# A minibinder on the loops and helices of a bacterial PAS domain protein

The surface covered by this binder, on a bacterial PAS domain-containing protein, is built mostly from loops and helices, with a small contribution from strands. It is largely polar, with lysines and arginines set among uncharged side chains and exposed backbone.

Target sequence: MVDESVIDAFQMMWGKFPEGVMLIDKSRHILAVNAACATLGFAEGMICSKMGSPESHRGCLANKALAEQKAKFRKISMDGKEFVSFWVPVVGQDNIFLHFTVGMMVDYGICEETIEN

The binder is a 66-residue minibinder that meets this surface mainly through its second helix, the loop that follows, and its third helix.

Starting sequence: STYTAKTFEEFKAIVARIAKANGAKLTDDELEFVSLIAWEDASPGEPYVFEESDVLAHLREQGLLQ

Folding the sequences together gives this model.
Amino acid sequence: MVDESVIDAFQMMWGKFPEGVMLIDKSRHILAVNAACATLGFAEGMICSKMGSPESHRGCLANKALAEQKAKFRKISMDGKEFVSFWVPVVGQDNIFLHFTVGMMVDYGICEETIEN
Amino acid sequence: STYTAKTFEEFKAIVARIAKANGAKLTDDELEFVSLIAWEDASPGEPYVFEESDVLAHLREQGLLQ
């Protein structure tokens, strides 16, 4: 059981983030998803380890992130595109992590603004 | 003991055997659940080579073994 305040904080901070973000417990229950993630078909109450085939979950770093209580990431290069997946433990919540992949929904190869220094 | 599994179903069968040998009585759902989580440790595209202790650690983490 997760405290509702953790869910509220998750939505407060990630609700407008342009990549899909999931809050997940050690048993792989999805506790919350942001709006971007919901457009991909993920929802609270799903068990993320049962989604897709078992083969598609090989190489996930969630176990390591939780065991070490340290953020983990993995870069995947595919067809000239780069993706970085993150598994990030939540402070004060030893059994909960965030998961998101950067590059999935946003094309970071397009610069909308040049920063002059 | 070192084990090798080429598929998830082979891995799950090994997990079931290790759990039984160590006194854990798993329902079908519990076996599937812990096996899926443990399978995440397998590198893609090659047989998974693992130790009995790796399986026991997952069972304990999920409260399925003392």

All structures and effects on binding described here are computed estimates, and none has been tested by experiment. Each variant is made from the best design so far, and its changes are carried forward only if it ranks higher.

## The second and third helices

The binder's Asp41, at the end of the second helix, hydrogen-bonds to the target's Asn63, and Asp41Ser shortens it and removes its charge. With this change, binding is expected to decrease relative to the starting design. The variant cannot be placed on the target with confidence. Serine may be too short to take over the hydrogen bond.

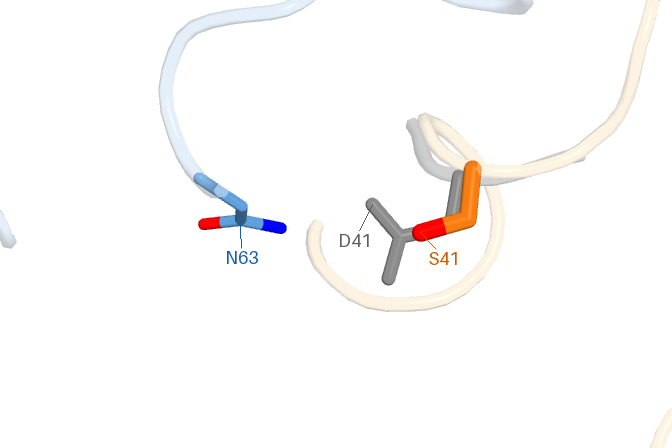
Asp41Ser beside the target's Asn63, with the old side chain in gray, the new one in orange and the target in blue. Here and below, any dashes link polar atoms that lie close in one sampled model; the discussion ignores those that don't recur across predictions.

In the third helix, the binder's Gln62 hydrogen-bonds to the target's Ser27 and Lys26 backbone. Gln62Asn, which shortens it by one carbon, makes predicted binding about the same. Asn62 only grazes the target's Lys26, while the binder's Leu36 and Ile37 lose their packing on the target's Ser49 and Ser27, respectively. The glutamine's hydrogen bonds appear dispensable, but with nothing gained, Gln62 stays.

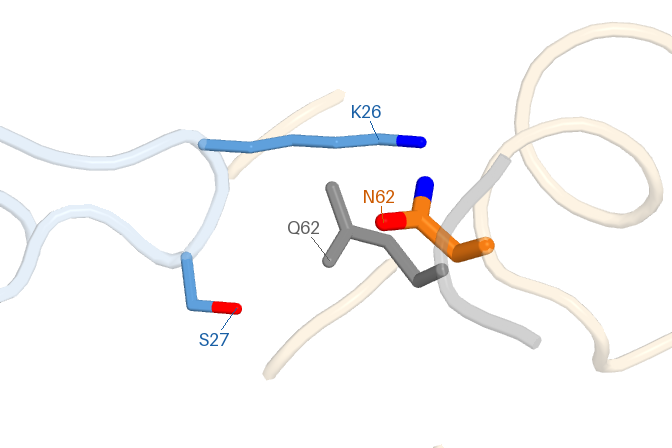
Gln62Asn with the target's Lys26 and Ser27.

Next door, the binder's Glu61 holds the target's Lys26 through a salt bridge and a backbone hydrogen bond. Built into the starting design, Glu61Asn tightens modelled binding and is carried forward. Asn61 keeps only the backbone bond, so the contacts do not explain the gain. A short, neutral side chain may simply suit this end of the helix.

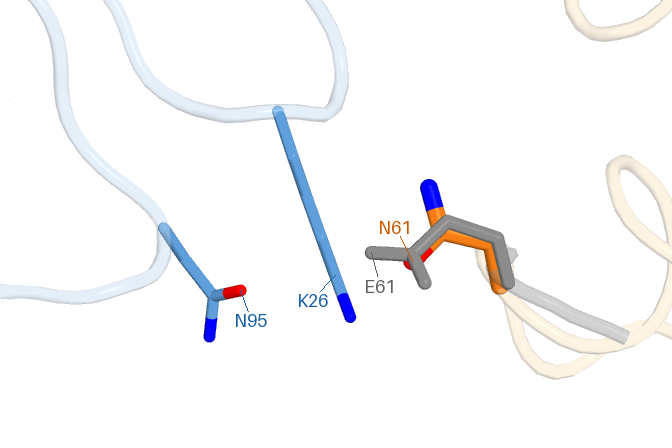
Glu61Asn with the target's Lys26 and Asn95.

Leu36Phe enlarges a second-helix residue that rests against the target's Ser49, Lys50 and Pro54. Binding drops, according to the model. The ring keeps the target's Ser49 and Pro54 but trades Lys50 for Ser53 and His57, and the binder's Glu40 also meets that histidine. Wider contact need not mean better fit, and the rigid ring may sit less comfortably than leucine.

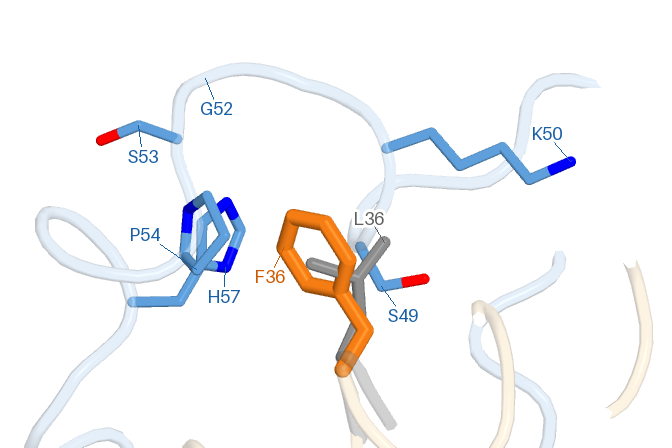
Leu36Phe among the target's Ser49, Lys50, Ser53, Pro54 and His57.

Asn61Gln lengthens the binder residue whose backbone bonds to the target's Lys26. Against the best design so far, it is predicted to leave a poorer binder. Gln61 makes the same bond, so the contacts offer no explanation. Because both side chains are neutral amides, length or flexibility probably matters here.

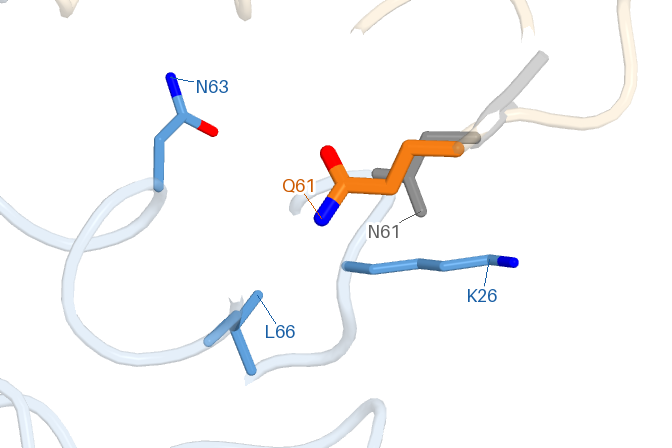
Asn61Gln with the target's Lys26, Asn63 and Leu66.

Phe33Asp, Ile37Glu and Asp41Leu alter the second helix together. The binder's Phe33 lies against the target's Ser27, while Ile37 covers the target's Ser27 and Arg28. Both the Ile37 backbone and Asp41 hydrogen-bond to the target's Asn63. The binder bearing all three changes is predicted to stick far worse than the best design so far, and no reliable complex emerges. Charging two hydrophobic contacts while removing a polar one plausibly spoils this face, though no single change can be blamed.

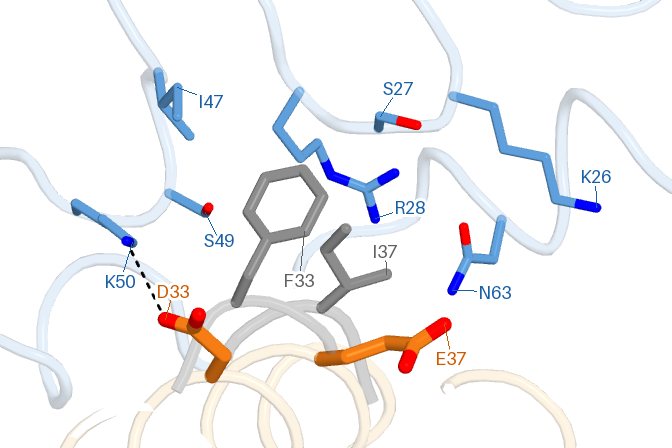
Ile37Glu and Phe33Asp near the target's Ser27, Arg28, Lys50 and Asn63.

## Around the target's Arg58 loop and Asn63

The binder's His58, in the third helix, leans on the target's Asn63. Once His58Leu is introduced, binding is expected to fall sharply relative to the best design so far. The binder's position becomes uncertain. A flat, polar ring may suit the asparagine's amide in a way that a branched hydrocarbon cannot.

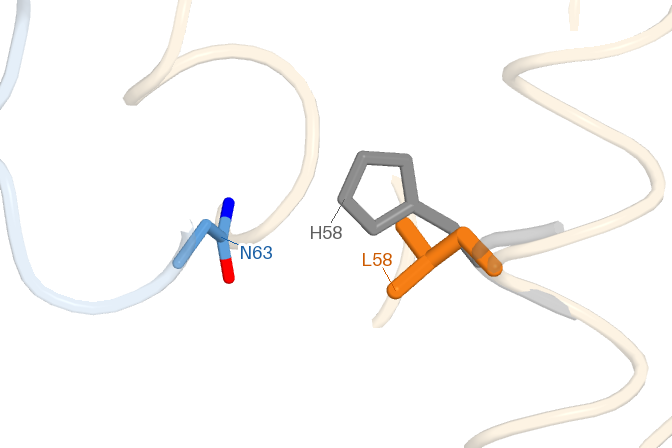
His58Leu beside the target's Asn63.

Asp41Trp puts a large aromatic ring in place of the binder's carboxylate that hydrogen-bonds to the target's Asn63. It makes computed binding far weaker, with no dependable binding geometry. Taken with the serine variant, this suggests that the site needs aspartate's particular polar group, and that bulk adds a further penalty.

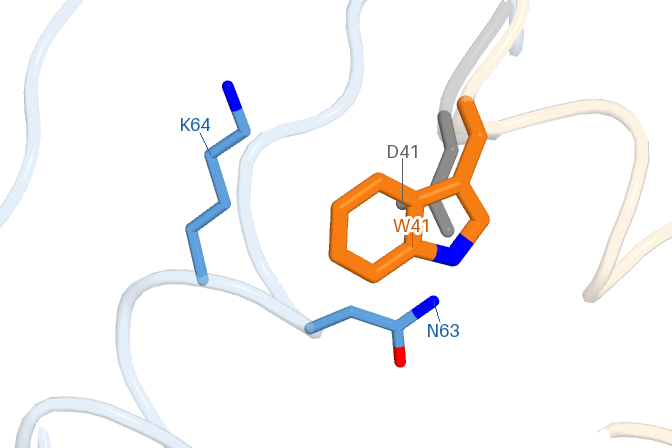
Asp41Trp with the target's Asn63 and Lys64.

Tyr48, in the binder's second strand, only brushes the target's Arg58. Engineered into the best design so far, Tyr48Met greatly loosens predicted binding and leaves the arrangement of the complex unresolved. So light a contact does not explain the loss. The tyrosine may instead brace the binder's own fold near the interface loop.

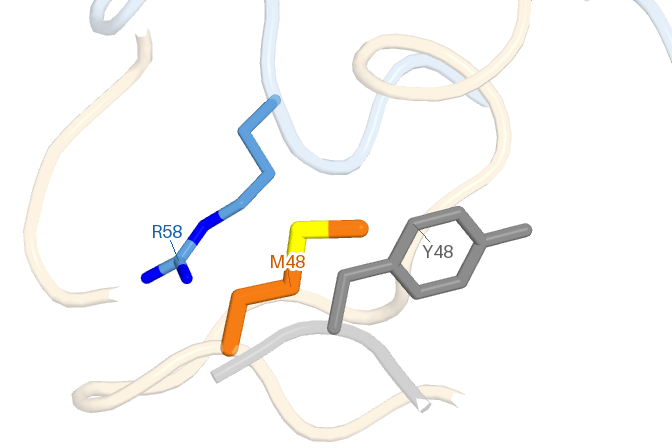
Tyr48Met near the target's Arg58.

Val34Gly, Glu40Gln and Asn61Ser come as one variant. The binder's Val34 has no lasting target contact, and its Asn61 backbone bonds to the target's Lys26. Its Glu40 meets the target through a salt bridge to Arg28, a backbone bond to Gly59 and packing on Cys60. Modelled binding drops.

Gln40 now hydrogen-bonds to the target's Arg28, keeps its other contacts and adds a backbone bond to Cys60. Gly34 and Ser61 match their predecessors in contacts, but the binder's Leu36 leaves the target's Ser49. Glycine may destabilize the helix, or Asn61 may be missed; the effects cannot be separated.

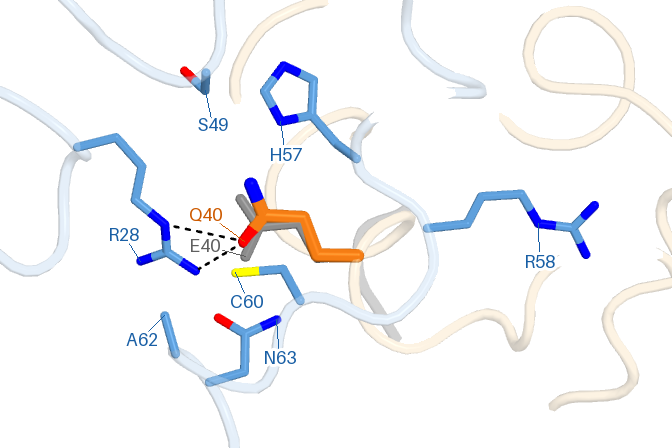
Glu40Gln among the target's Arg28, His57, Arg58, Cys60 and Asn63.

The binder's Trp39, in the second helix, lies against the target's Pro54 and Arg58 and hydrogen-bonds to the proline's backbone. Against the best design so far, Trp39Tyr is predicted to leave binding essentially unchanged. Tyrosine packs against the target's Pro54, Glu55 and Arg58 and hydrogen-bonds to the latter two. Either aromatic ring seems able to fill this site, and Trp39 is retained.

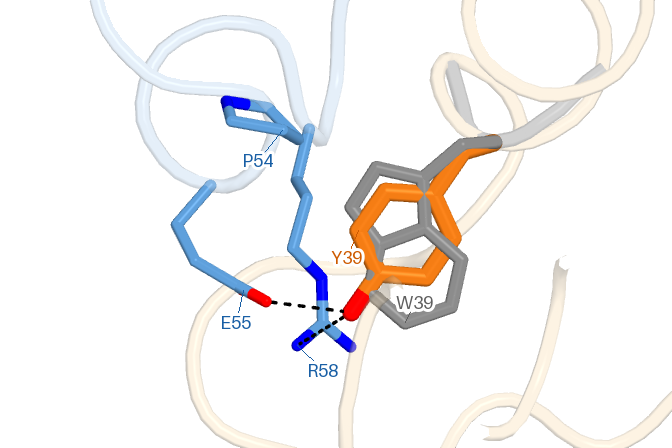
Trp39Tyr with the target's Pro54, Glu55 and Arg58.

Asp54Arg reverses the charge of a third-helix residue that has no persistent contact with the target. The binder bearing it is expected to stick about as well as the best design so far. Arg54 finds no steady partner on the target either, which probably explains the tolerance. The change is not kept.

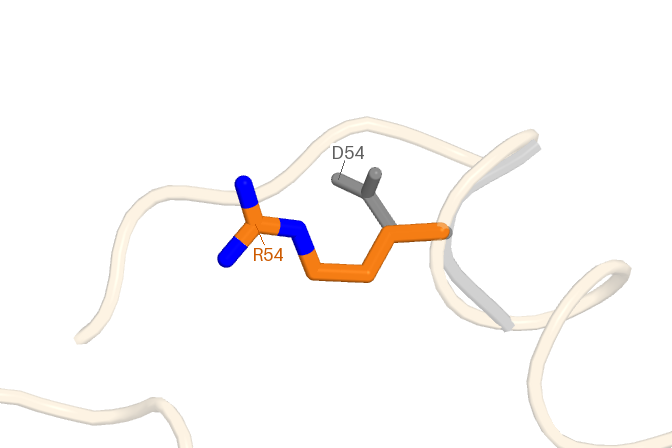
Asp54Arg on the binder, with no target residue close enough to be drawn.

Ala42, in the binder's loop, nestles against the target's Arg58 and pairs backbone to backbone with the target's Gly59. With Ala42Glu in place, binding is expected to decrease greatly relative to the best design so far. No trustworthy placement results. Although glutamate might attract the arginine, there may be little room for it where the two backbones approach so closely.

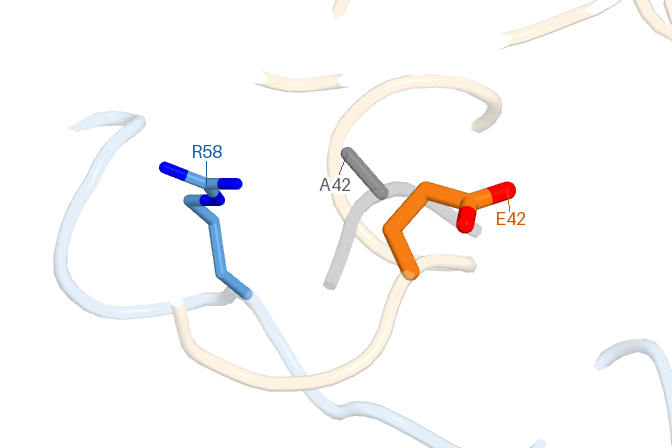
Ala42Glu beside the target's Arg58.

Trp39Glu replaces the binder's ring on the target's Pro54 and Arg58 with a flexible acid. It makes predicted binding much weaker, and the new contacts cannot be assigned with confidence. Since tyrosine is tolerated, the likely need is a broad aromatic face, which packs well against both proline and arginine.

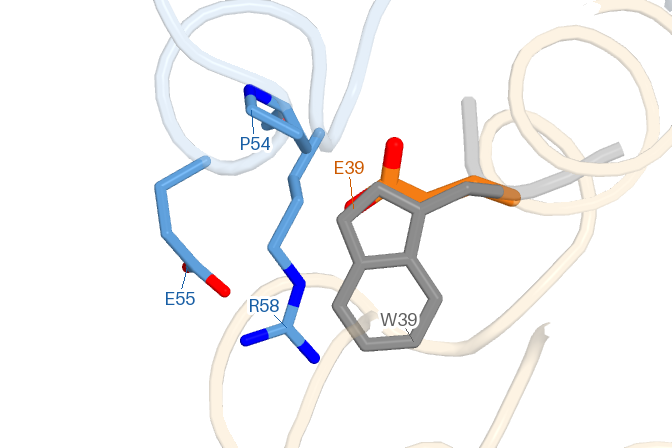
Trp39Glu laid onto the earlier design's pose, with the target's Pro54, Glu55 and Arg58.

Leu36Asn, Asp41Tyr and Ala42Asn are combined. On the target, the old leucine touches Ser49, Lys50 and Pro54, the aspartate bonds to Asn63, and the alanine meets Arg58 and Gly59. Built into the best design so far, the trio severely loosens modelled binding, and the binder has no well-defined position. Lost packing, a lost hydrogen bond and crowding in the loop could each contribute.

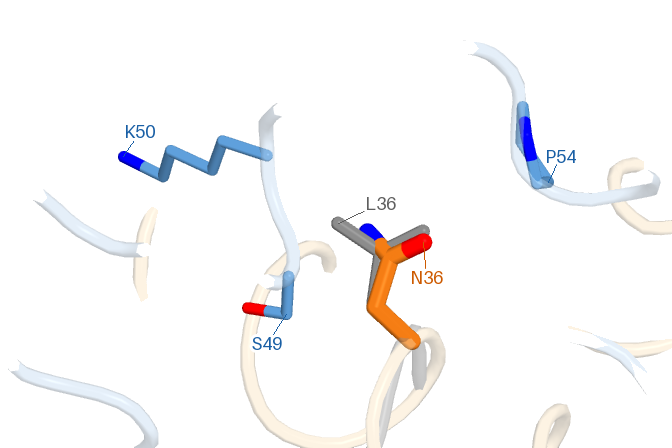
Leu36Asn laid onto the earlier design's pose, with the target's Ser49, Lys50 and Pro54.

Asp41Tyr is then tried alone, replacing the binder's hydrogen-bonding partner for the target's Asn63. Binding drops steeply in the model, again without a credible complex. This change is thus enough for a large predicted loss by itself. Like tryptophan, tyrosine is probably too bulky, and its hydroxyl, like serine's, seems a poor substitute for the carboxylate.

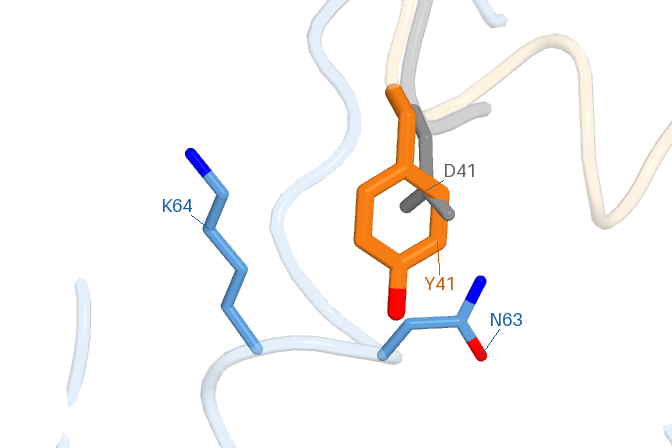
Asp41Tyr with the target's Asn63 and Lys64.

## Along the target's lysines and arginines

Leu36Glu, Glu40Ser and Ser43Glu redistribute charge along the binder's second helix and loop. Leu36 rests on the target's Ser49, Lys50 and Pro54. Glu40 forms a salt bridge with the target's Arg28 and meets its Gly59 and Cys60, while the Ser43 backbone bonds to the target's Arg58. Against the best design so far, the combination is predicted to give a better binder, and all three changes are carried forward.

Glu36 forms a salt bridge with the target's Lys50, and Glu43 adds one with the target's Arg74 while keeping its backbone bond. Ser40 hydrogen-bonds to the target's Arg28, touches its His57 and pairs with its backbone at Gly59 and Cys60. The binder's Trp39 loses its hydrogen bond to the target's Pro54. The new charge pairs plausibly outweigh the losses, but none of the changes is tested alone.

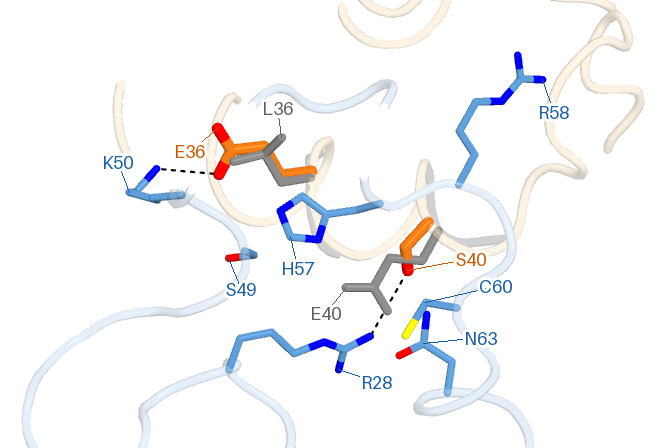
Glu40Ser and Leu36Glu among the target's Arg28, Ser49, Lys50, His57 and Cys60.

Phe33Leu puts a smaller hydrophobic side chain where the binder's second helix meets the target's Ser27. The binder bearing it is predicted to stick better than the best design so far, and the change is kept. Leu33 lightly contacts the target's Ser27, Ile47, Ser49 and Lys50. The binder's Glu36 gains a hydrogen bond to the target's Ser49, while Ser40 parts from the target's His57. Removing the ring may let this part of the helix settle more favorably.

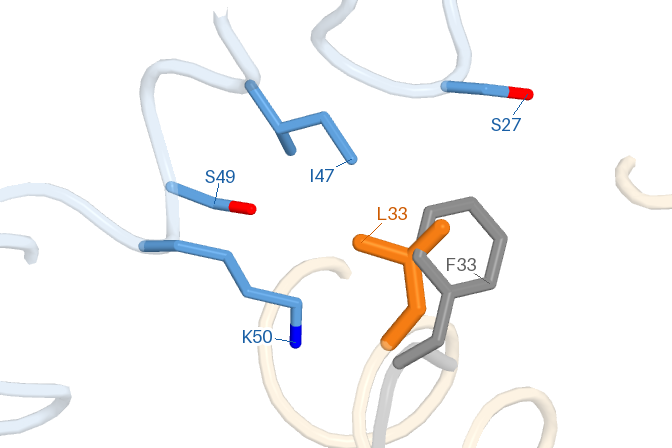
Phe33Leu with the target's Ser27, Ile47, Ser49 and Lys50.

Asn61Asp adds a negative charge, with little change in size, where the binder's backbone bonds to the target's Lys26. Once it is made, binding is expected to decrease relative to the best design so far. Asp61 keeps that bond and gains packing and a salt bridge with the lysine, but the binder's Ala42 loses contact with the target's Arg58. Both acids tried here rank below asparagine, perhaps because this salt bridge does not repay the cost of displacing water from the charges.

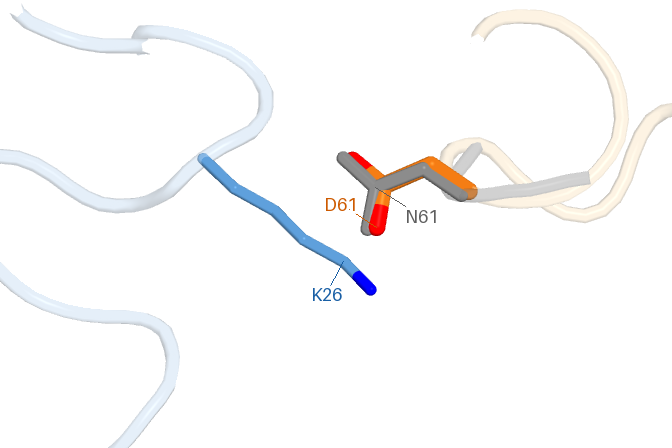
Asn61Asp beside the target's Lys26.

## The interface as a whole

The best design overall carries Phe33Leu, Leu36Glu, Glu40Ser, Ser43Glu and Glu61Asn. It is predicted to bind far better than the starting design, and its interface is modelled with confidence.

Final sequence: STYTAKTFEEFKAIVARIAKANGAKLTDDELELVSEIAWSDAEPGEPYVFEESDVLAHLRNQGLLQ

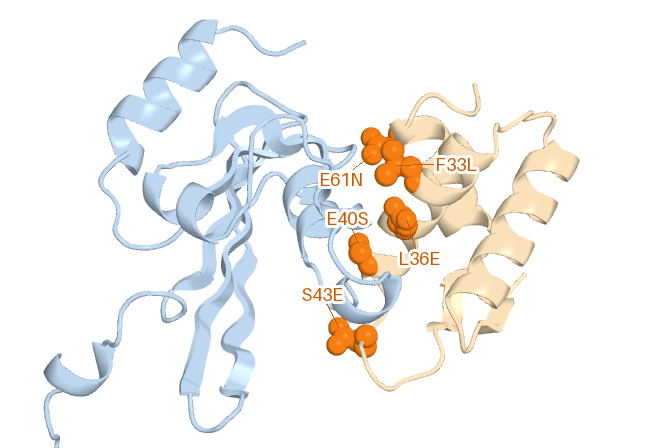
The final complex, with the target in pale blue, the binder in pale orange and the side chains that differ from the start as orange spheres.

The predictions favor a binder that lays its backbone along the target's loop from Arg58 to Cys60, using Ser40 and a small Ala42. On one side, the binder's Asp41, His58 and Ile37 backbone engage the target's Asn63. On the other, an aromatic residue at binder position 39, tryptophan or tyrosine, covers the target's Pro54 and Arg58.

Around this center, they favor leucine over phenylalanine at binder position 33, with Ile37 retained against the target's Ser27 and Arg28. Glutamates at binder positions 36 and 43, facing the target's Lys50 and Arg74, are favored as a set with Ser40. Binder position 61 does best with short, neutral asparagine, while positions 54 and 62 tolerate the changes tried.

Within the binder, the predictions argue against replacing Asp41, especially with a large ring, and against glutamate at 39 or 42, phenylalanine at 36, leucine at 58 and methionine in place of Tyr48. They also disfavor glutamine or either acid at 61. Even on this basic surface, a nearby lysine or arginine is not reason enough to add a negative charge.